The target was a bacterial TIGR02646 family protein, possibly represented here by a single domain.

Target sequence: MRGIQKGRPPRNVSPDGQNRRSWEQAEAEFSGSLQSAIDRAPHARATFNALDKHKLREVLYQEQGGLCVYCESRVKEGHPPPRIDHWLPLTARPDLALHWPNLYLSCAATHHCDSRKGDTPLRADSADPDLPWPVQKAYEVCIGFTSLGEIYVRTDAPLDDAQRRALILTLGTVHDDTTKDNGILNLNHPALIAARRAALDGEKRRLERDFAGRATTPEARAERANHLKEQPRLPEFVSIRIRWLDKTLGKAK

Starting minibinder sequence: SKELEKLREELMKFLEEHGPDMTEEQYEEMLDKFEEFAFRHPEHKPEVEEMIRRLERVFLQNHNR

Modelled complex:
Amino acid sequence: MRGIQKGRPPRNVSPDGQNRRSWEQAEAEFSGSLQSAIDRAPHARATFNALDKHKLREVLYQEQGGLCVYCESRVKEGHPPPRIDHWLPLTARPDLALHWPNLYLSCAATHHCDSRKGDTPLRADSADPDLPWPVQKAYEVCIGFTSLGEIYVRTDAPLDDAQRRALILTLGTVHDDTTKDNGILNLNHPALIAARRAALDGEKRRLERDFAGRATTPEARAERANHLKEQPRLPEFVSIRIRWLDKTLGKAK
Amino acid sequence: SKELEKLREELMKFLEEHGPDMTEEQYEEMLDKFEEFAFRHPEHKPEVEEMIRRLERVFLQNHNR
């Protein structure tokens, strides 16, 4: 999971039909109608469902380098389509249904990421309505990967004990052979572990091929890491690649 | 080979002494040793990968609880 730089919302949002509303107009109209709604969450859901989802996905895709906000798999149009994730769930914060910093793009997988998260808050101990955006940037420095593709909370993460336990619950664990689908996002799902490992092994093979006899130089690793970070369309599972390039034999003794 | 068996013995001793309280720094240092050995001895990559699996299982037990 990596930090996302939120940009501007789509310039033109049309519900099915013909309306050439700006995002700001749509948000203002929604805010006004929500104040008089009897059932706020259903009203917010109906308003969101009427938006042109293709335009939303297109902008979110660009913001996220083409990757799922949680697992970093390639987001692809298809059936089912990619999911538009409300960071603060629509059922808890219907007022944020059209708030651009609350919107992200997730893969359509059924057992992890947005489909598993559903209406579960990612920080169950947080009730702050002004939660900082993007929250995922704070998580980026707290997250590590094993060489086998497992995700974990780093020992040196700047977290207190409650925050650490909440992040572990968010990611999910692997240490217990008797648990299969755990954590809010289930990011240690076997398919994701295998995919991250394949991405890392591919990065190692690329380094061996491109820098024969030189694969361990700090300059070569830094050049590769910078190249990955600069791509407008990121490679899948980019974080495990960059983390390996940054931590490895390139560190001075 | 003698070098592989010495590496295996080092892993077992390390897990015995530090397994319950392995720090991330200790984990990274051991991982670097295994990856360097696998680079120098590609014929032993499967065995080294098995050692890495054992190391990382113990590490995760301590850090995702």
């Amino acid at each position: 999971m990596r930090g996302i730089q939120k940009g501007r919302p789509p310039r033109n949002v049309s519900p099915d039909g013909q309306n050439r509303r700006s995002w700001e107009q749509a948000e203002a109209e929604f805010s006004g109608s929500l104040q008089s709604a009897i059932d706020r969450a259903p009203h917010a859901r109906a308003t969101f469902n009427a938006l042109d989802k293709h335009k939303l996905r297109e902008v979110l895709y660009q913001e996220q380098g083409g990757l799922c906000v949680y697992c970093e798999s390639r987001v692809k149009e298809g059936h089912p389509p990619p999911r538009i994730d409300h960071w603060l769930p629509l059922t808890a914060r219907p007022d944020l249904a059209l708030h651009w910093p609350n919107l992200y793009l997730s893969c359509a997988a059924t057992h992890h990421c947005d489909s598993r998260k559903g209406d579960t808050p990612l920080r169950a101990d947080s009730a702050d309505p002004d939660l900082p955006w993007p929250v995922q940037k704070a998580y980026e420095v707290c997250i590590g990967f094993t060489s086998l593709g497992e995700i974990y909370v780093r020992t040196d993460a700047p977290l207190d004990d409650a925050q650490r336990r909440a992040l572990i619950l968010t990611l999910g664990t692997v240490h217990d052979d008797t648990t299969k689908d755990n954590g809010i996002l289930n990011l240690n799902h076997p398919a994701l572990i295998a995919a991250r490992r394949a991405a890392l092994d591919g990065e190692k093979r690329r380094l061996e091929r491109d820098f024969a006899g030189r694969a361990t130089t700090p300059e070569a690793r830094a050049e590769r890491a910078n190249h990955l970070k600069e791509q407008p369309r990121l490679p899948e599972f980019v974080s495990i690649r960059i983390r390996w390039l940054d931590k490895t034999l390139g560190k001075a003794k | 080979s003698k070098e592989l068996e010495k590496l295996r013995e080092e892993l077992m001793k390390f897990l015995e002494e530090h397994g319950p309280d392995m720090t991330e720094e200790q984990y990274e240092e051991m991982l670097d040793k295994f990856e360097e050995f696998a680079f120098r001895h590609p014929e032993h990559k499967p065995e080294v990968e098995e050692m890495i699996r054992r190391l990382e299982r113990v590490f995760l037990q301590n850090h995702n609880r």

All structures and binding effects described here were computed, not measured, and however reasonable they appear, they remain predictions.

The variant Glu56→Leu came out far behind the starting design in the prediction. In the binder's third helix, Glu56 had rested against target residues Thr146, Ser147 and Leu148, hydrogen bonding to both the side chain and the backbone of Ser147 despite the nearby negative charge of the target's Glu150. With leucine there, the binder could not be placed reliably on the target. A hydrocarbon side chain was presumably a poor substitute for a carboxylate against these polar groups. The starting design remained the incumbent.

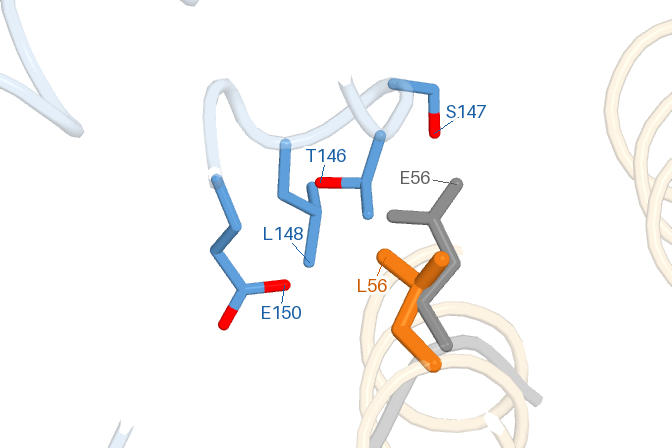
Glu56→Leu beside target Thr146, Ser147, Leu148 and Glu150, with the old side chain in gray, the new one in orange and target residues in blue. These views use one predicted model apiece and draw its polar contacts as dashes; a bond that most other predictions lack is treated as absent in the text.

Glu24→Arg + Arg65→Thr was computed to be unfavorable. Glu24, in the binder's second helix, had formed a hydrogen bond to the target's Tyr152 and a salt bridge with Arg154, while lying close to the like-charged Asp156. The binder's terminal Arg65 had only grazed target Ile168. No dependable complex emerged for the variant. Setting a positive charge opposite Arg154 was the likelier cause, although the paired swaps could not be separated.

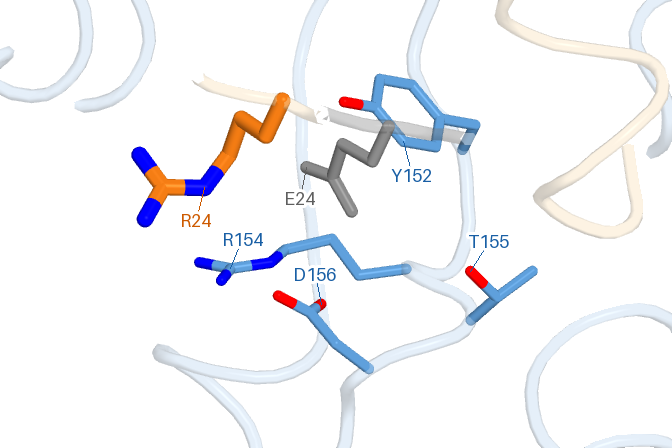
Glu24→Arg with target Tyr152, Arg154, Thr155 and Asp156.

Glu24→Lys, made alone, also gave a predicted loss. The binding mode again became uncertain, so a charge reversal at this position was sufficient to do harm. Lysine could in principle have paired with the target's Asp156, but any such attraction apparently failed to make up for trading the salt bridge with Arg154 for a repulsion.

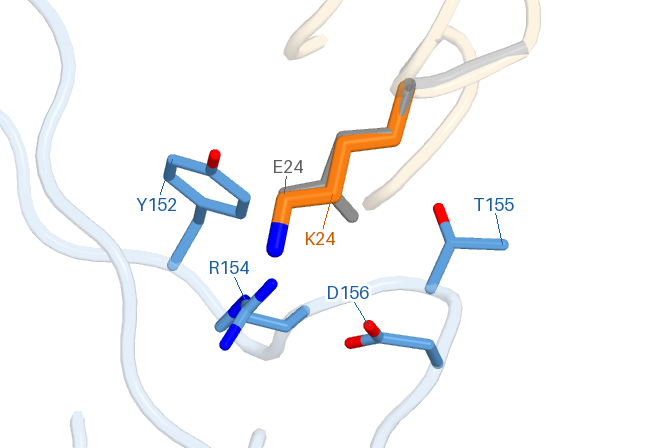
Glu24→Lys, laid onto the earlier design's pose, with target Tyr152, Arg154, Thr155 and Asp156.

For Glu56→Trp, the predicted loss was large. Tryptophan offers a broad surface for burial, yet the model found no trustworthy arrangement of the two proteins. The indole ring cannot accept hydrogen bonds as the carboxylate had at the target's Ser147, and its bulk may also have crowded the stretch from Thr146 to Leu148.

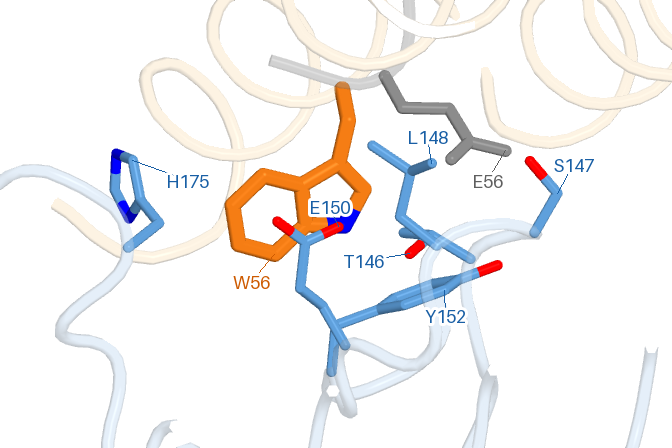
Glu56→Trp with target Thr146, Ser147, Leu148, Glu150, Tyr152 and His175.

Ile52→Ser + Arg53→Asn came out behind the incumbent in the prediction. Both positions lay in the third helix, where Ile52 had made marginal contact with the target's Ser147, and Arg53 had leaned on Leu148 near the like-charged Arg197. The variant's placement was poorly defined, even though that repulsion had been removed. The shorter side chains may have covered Leu148 and its surroundings less well, and serine and asparagine are also rather weak helix formers. Neither swap could be blamed individually.

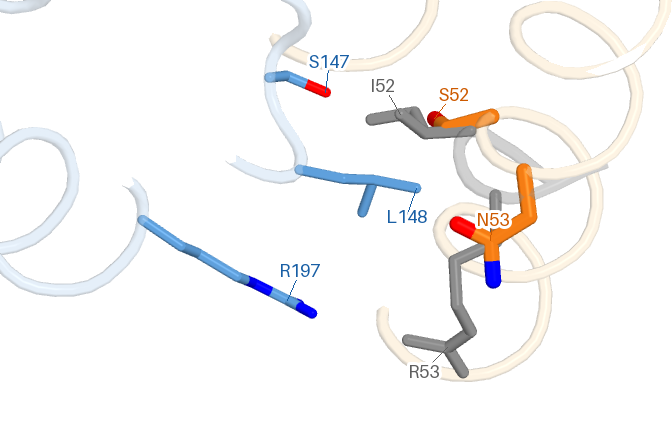
Arg53→Asn + Ile52→Ser with target Ser147, Leu148 and Arg197.

Glu35→Asp + Glu56→Asp was computed to be roughly neutral. In the second helix, Asp35 preserved the glutamate's salt bridge with the target's Lys204 and added another with Lys247. Asp56 still touched Thr146 and Leu148, but it lost the hydrogen bonds to Ser147 and was no longer close to Glu150. Those hydrogen bonds were therefore not indispensable, at least in this pairing. A shorter acid may simply have been tolerated at position 56, or a gain at one site may have offset a loss at the other. The incumbent was retained.

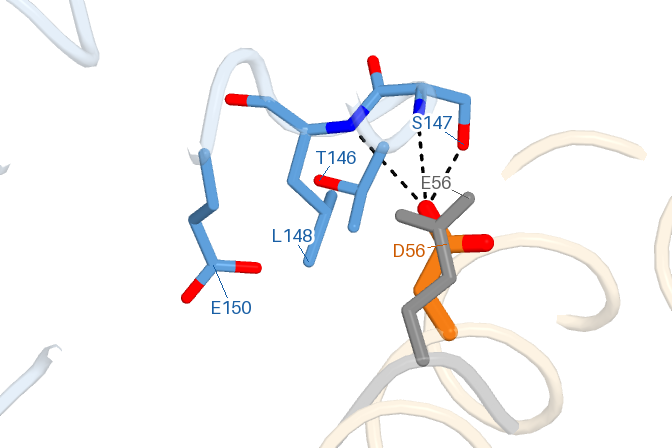
Glu56→Asp with target Thr146, Ser147, Leu148 and Glu150.

Glu28→Arg + Glu56→Phe fell far behind in the prediction. Glu28, in the second helix, had been at the edge of contact with the target's Lys247 and Lys251, so arginine brought positive charge toward an already basic patch. Phenylalanine put another large nonpolar group beside Ser147. No reliable binding geometry was obtained. The result resembled those for leucine and tryptophan at position 56, leaving the contribution of Arg28 unknown.

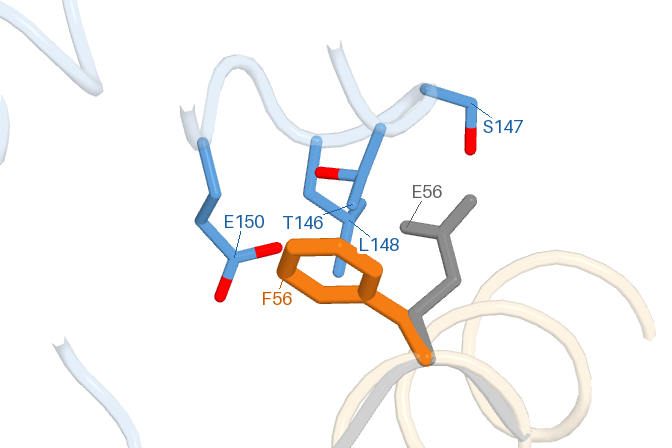
Glu56→Phe, laid onto the earlier design's pose, with target Thr146, Ser147, Leu148 and Glu150.

A predicted loss followed from Glu24→Phe + Glu56→Ala. Together the swaps removed the carboxylates that had engaged the target's Tyr152 and Arg154 at one site and Ser147 at the other, and the binder's position became uncertain. Phenylalanine might have stacked against the tyrosine or arginine, and alanine was too small to crowd anything, but neither side chain could hydrogen bond. The loss of polar partners was a plausible explanation, though it could not be divided between the sites.

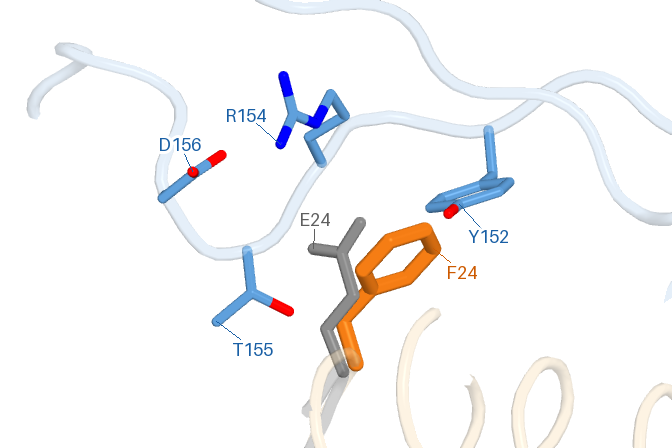
Glu24→Phe, laid onto the earlier design's pose, with target Tyr152, Arg154, Thr155 and Asp156.

Glu56→His + Arg57→Ile was unfavorable by computation. The binder's Arg57 had made no persistent contact with the target, whereas Glu56 had been central to the contact with Ser147 and its neighbors. The variant yielded no well-defined complex. Histidine can hydrogen bond, so polarity alone may not have been enough at position 56, where only acids had so far been tolerated. An effect of isoleucine on the binder's own helix could not be excluded.

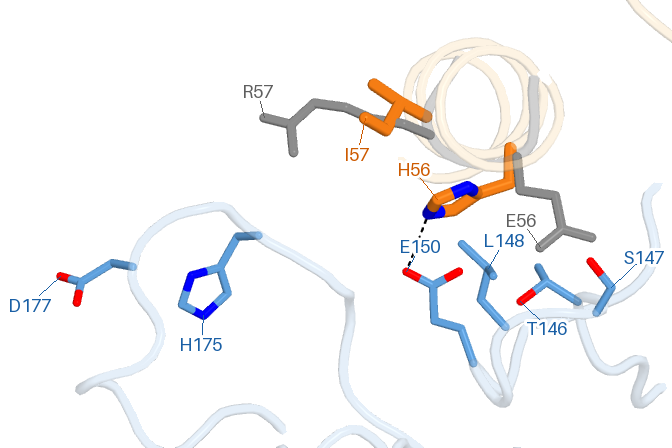
Glu56→His + Arg57→Ile with target Thr146, Ser147, Leu148, Glu150, His175 and Asp177.

His63→Asn came out far ahead in the prediction. Near the end of the third helix, His63 had lain against the target's Thr155 and hydrogen bonded to it, while its backbone bonded to Arg164. Asn63 kept both of these bonds and added side-chain hydrogen bonds to Arg164 and to the backbone of Val153. The compact amide, which donates and accepts at the same time, seemed to match this cluster of polar groups better than the imidazole ring had. Elsewhere, the binder's Glu28 gained a salt bridge with target Arg243. This variant became the incumbent, and Asn63 was carried forward.

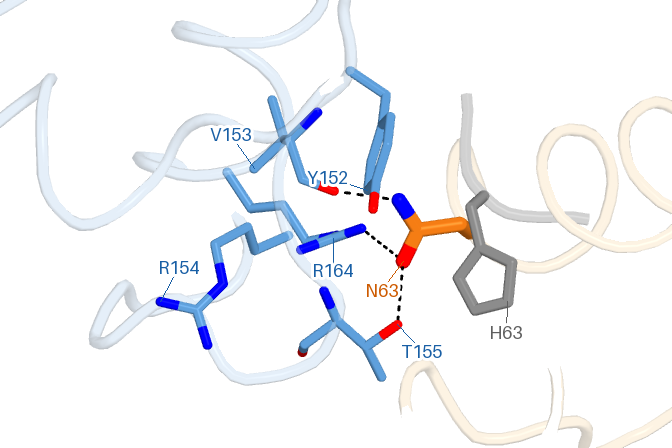
His63→Asn with target Tyr152, Val153, Arg154, Thr155 and Arg164.

Against the new incumbent, Glu35→Phe + Phe39→Thr was a predicted loss. Phe35 lay against the target's Ser147 and Lys204, but the salt bridge with that lysine was gone. One helical turn away, Phe39 had brushed target Glu208, and threonine made no lasting contact. The binder's Arg57 gained a salt bridge with Asp176, and Glu24 was no longer near Asp156, without rescuing the variant. Nonpolar contact was probably a poor exchange for the charge pair at position 35, although the swap at 39 may have contributed.

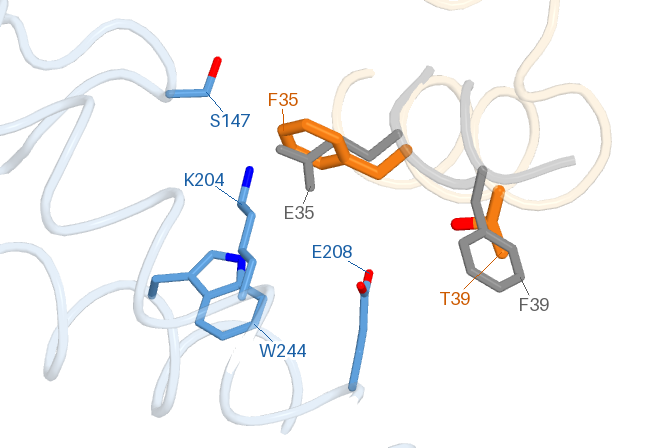
Glu35→Phe + Phe39→Thr with target Ser147, Lys204, Glu208 and Trp244.

Glu49→Asp left the prediction essentially unchanged. Glu49, in the third helix, had formed a salt bridge with the target's Arg197, which the shorter aspartate scarcely reached. The bridge between binder Glu28 and target Arg243 also disappeared. Neither appeared to matter much, as is often true of charge pairs exposed to water. The swap was not kept.

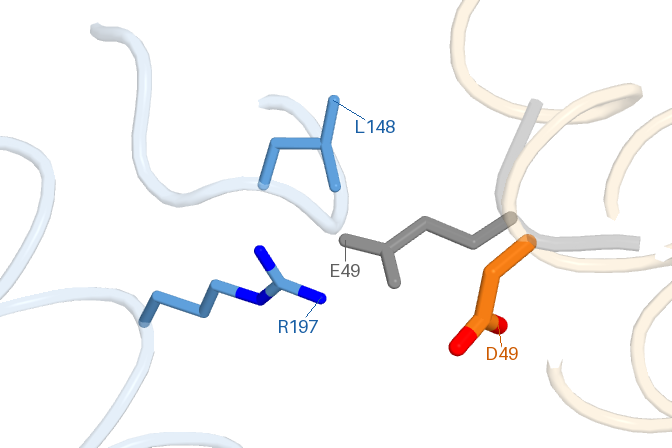
Glu49→Asp with target Leu148 and Arg197.

Leu31→Gln came out level with the incumbent in the prediction. Leu31, in the second helix, had been in contact with the target's Ser147, and glutamine maintained that contact while adding a hydrogen bond. The new bond may only have repaid the cost of taking an amide out of water. Leucine was retained.

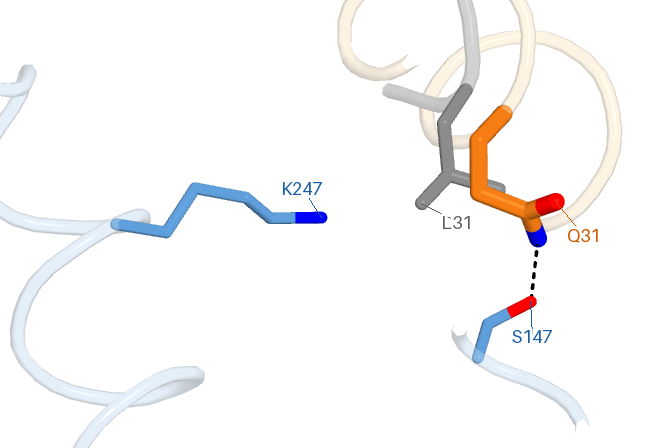
Leu31→Gln with target Ser147 and Lys247.

Glu24→Gln + Gln61→Asn produced a predicted gain. In the incumbent, Glu24 had hydrogen bonded to the target's Tyr152 and formed salt bridges with Arg154 and Arg243, but it had also sat near Asp156. Gln24 gave up the salt bridges, kept the bond to Tyr152, and fitted against Arg154 and Asp156 without charge repulsion. It also gained hydrogen bonds with Thr155, involving backbone atoms on both sides. The binder's Glu28 now paired with Arg154, and Phe59 and Asn63 settled against Thr155, although Asn63 lost its hydrogen bond to that residue.

Position 61 made no consistent target contact before or after, so Gln24 was the more probable source of the gain, though it was not tested alone. Taken with the results for arginine, lysine and phenylalanine, this suggested that position 24 needed a hydrogen-bond acceptor more than a negative charge. Both swaps were carried forward in the new incumbent.

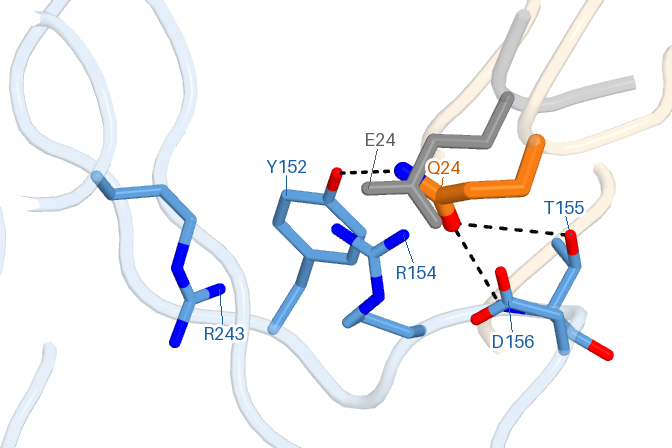
Glu24→Gln with target Tyr152, Arg154, Thr155, Asp156 and Arg243.

Glu29→Asp made no appreciable difference to the prediction. Neither side chain engaged the target from this position in the second helix, and the charge was conserved, so little change was to be expected. The incumbent stood.

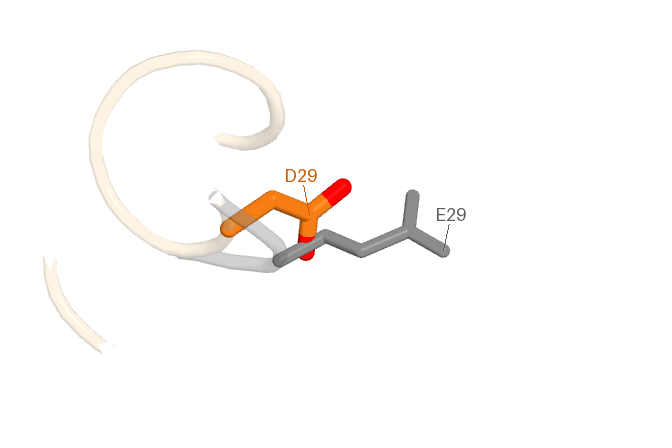
Glu29→Asp, with no target residue close enough to be drawn.

Glu35→Arg + Ile52→Thr was computed to be strongly unfavorable. In the incumbent, Glu35 had formed salt bridges with the target's Lys204 and Lys247 and a hydrogen bond to Trp244, whereas Ile52 had only skimmed Ser147. The variant could not be positioned with any certainty. Arginine facing the lysines was the most obvious liability, consistent with the tolerance of aspartate and the predicted loss with phenylalanine at this position. However, both variants that replaced Ile52 had also fallen behind, so a role for that residue remained possible.

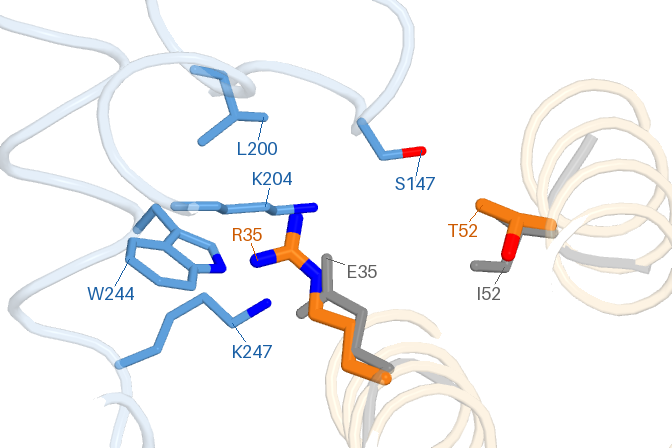
Glu35→Arg + Ile52→Thr, laid onto the earlier design's pose, with target Ser147, Leu200, Lys204, Trp244 and Lys247.

The best design overall carried Glu24→Gln + Gln61→Asn + His63→Asn. It came out far ahead of the starting design in the prediction, and its interface was modelled with confidence.

Final sequence: SKELEKLREELMKFLEEHGPDMTQEQYEEMLDKFEEFAFRHPEHKPEVEEMIRRLERVFLNNNNR

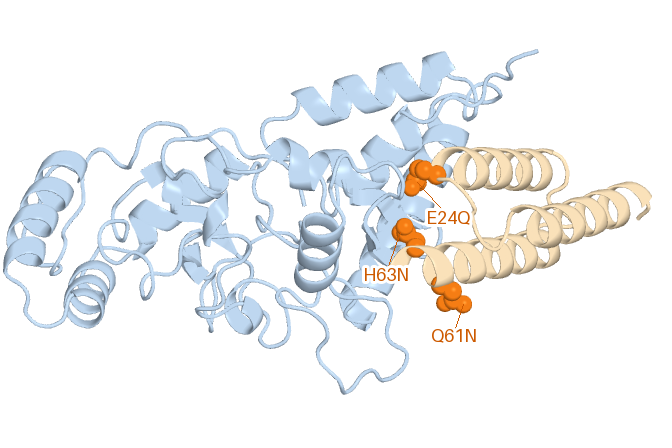
The whole final complex, with the target in pale blue, the binder in pale orange and the side chains that differ from the start as orange spheres.

For this target, the predictions favored neutral amides on the binder facing the segment from Tyr152 to Asp156. Asparagine at binder position 63, bonding to the target's Val153 backbone and Arg164, gave the clearest gain, and glutamine at 24, bonding to Tyr152 and Thr155, probably added to it. Acids were preferred at position 56, against target Thr146 and Ser147, and at position 35, facing Lys204 and Lys247, with aspartate tolerated when placed at both together. The modelled interface also drew on binder Glu28 and Asp32, paired with target Arg154 and Lys247, on Arg53 against Leu148, and on Phe59 and Leu60 around Tyr152, although none of these was varied alone. Positions 29, 31 and 49 accepted the swaps tried without predicted benefit. The predictions argued against large nonpolar side chains at 56 and positive charge at 24 and, less firmly because the swaps were paired, against basic or aromatic residues at 35 and shorter side chains at 52 and 53.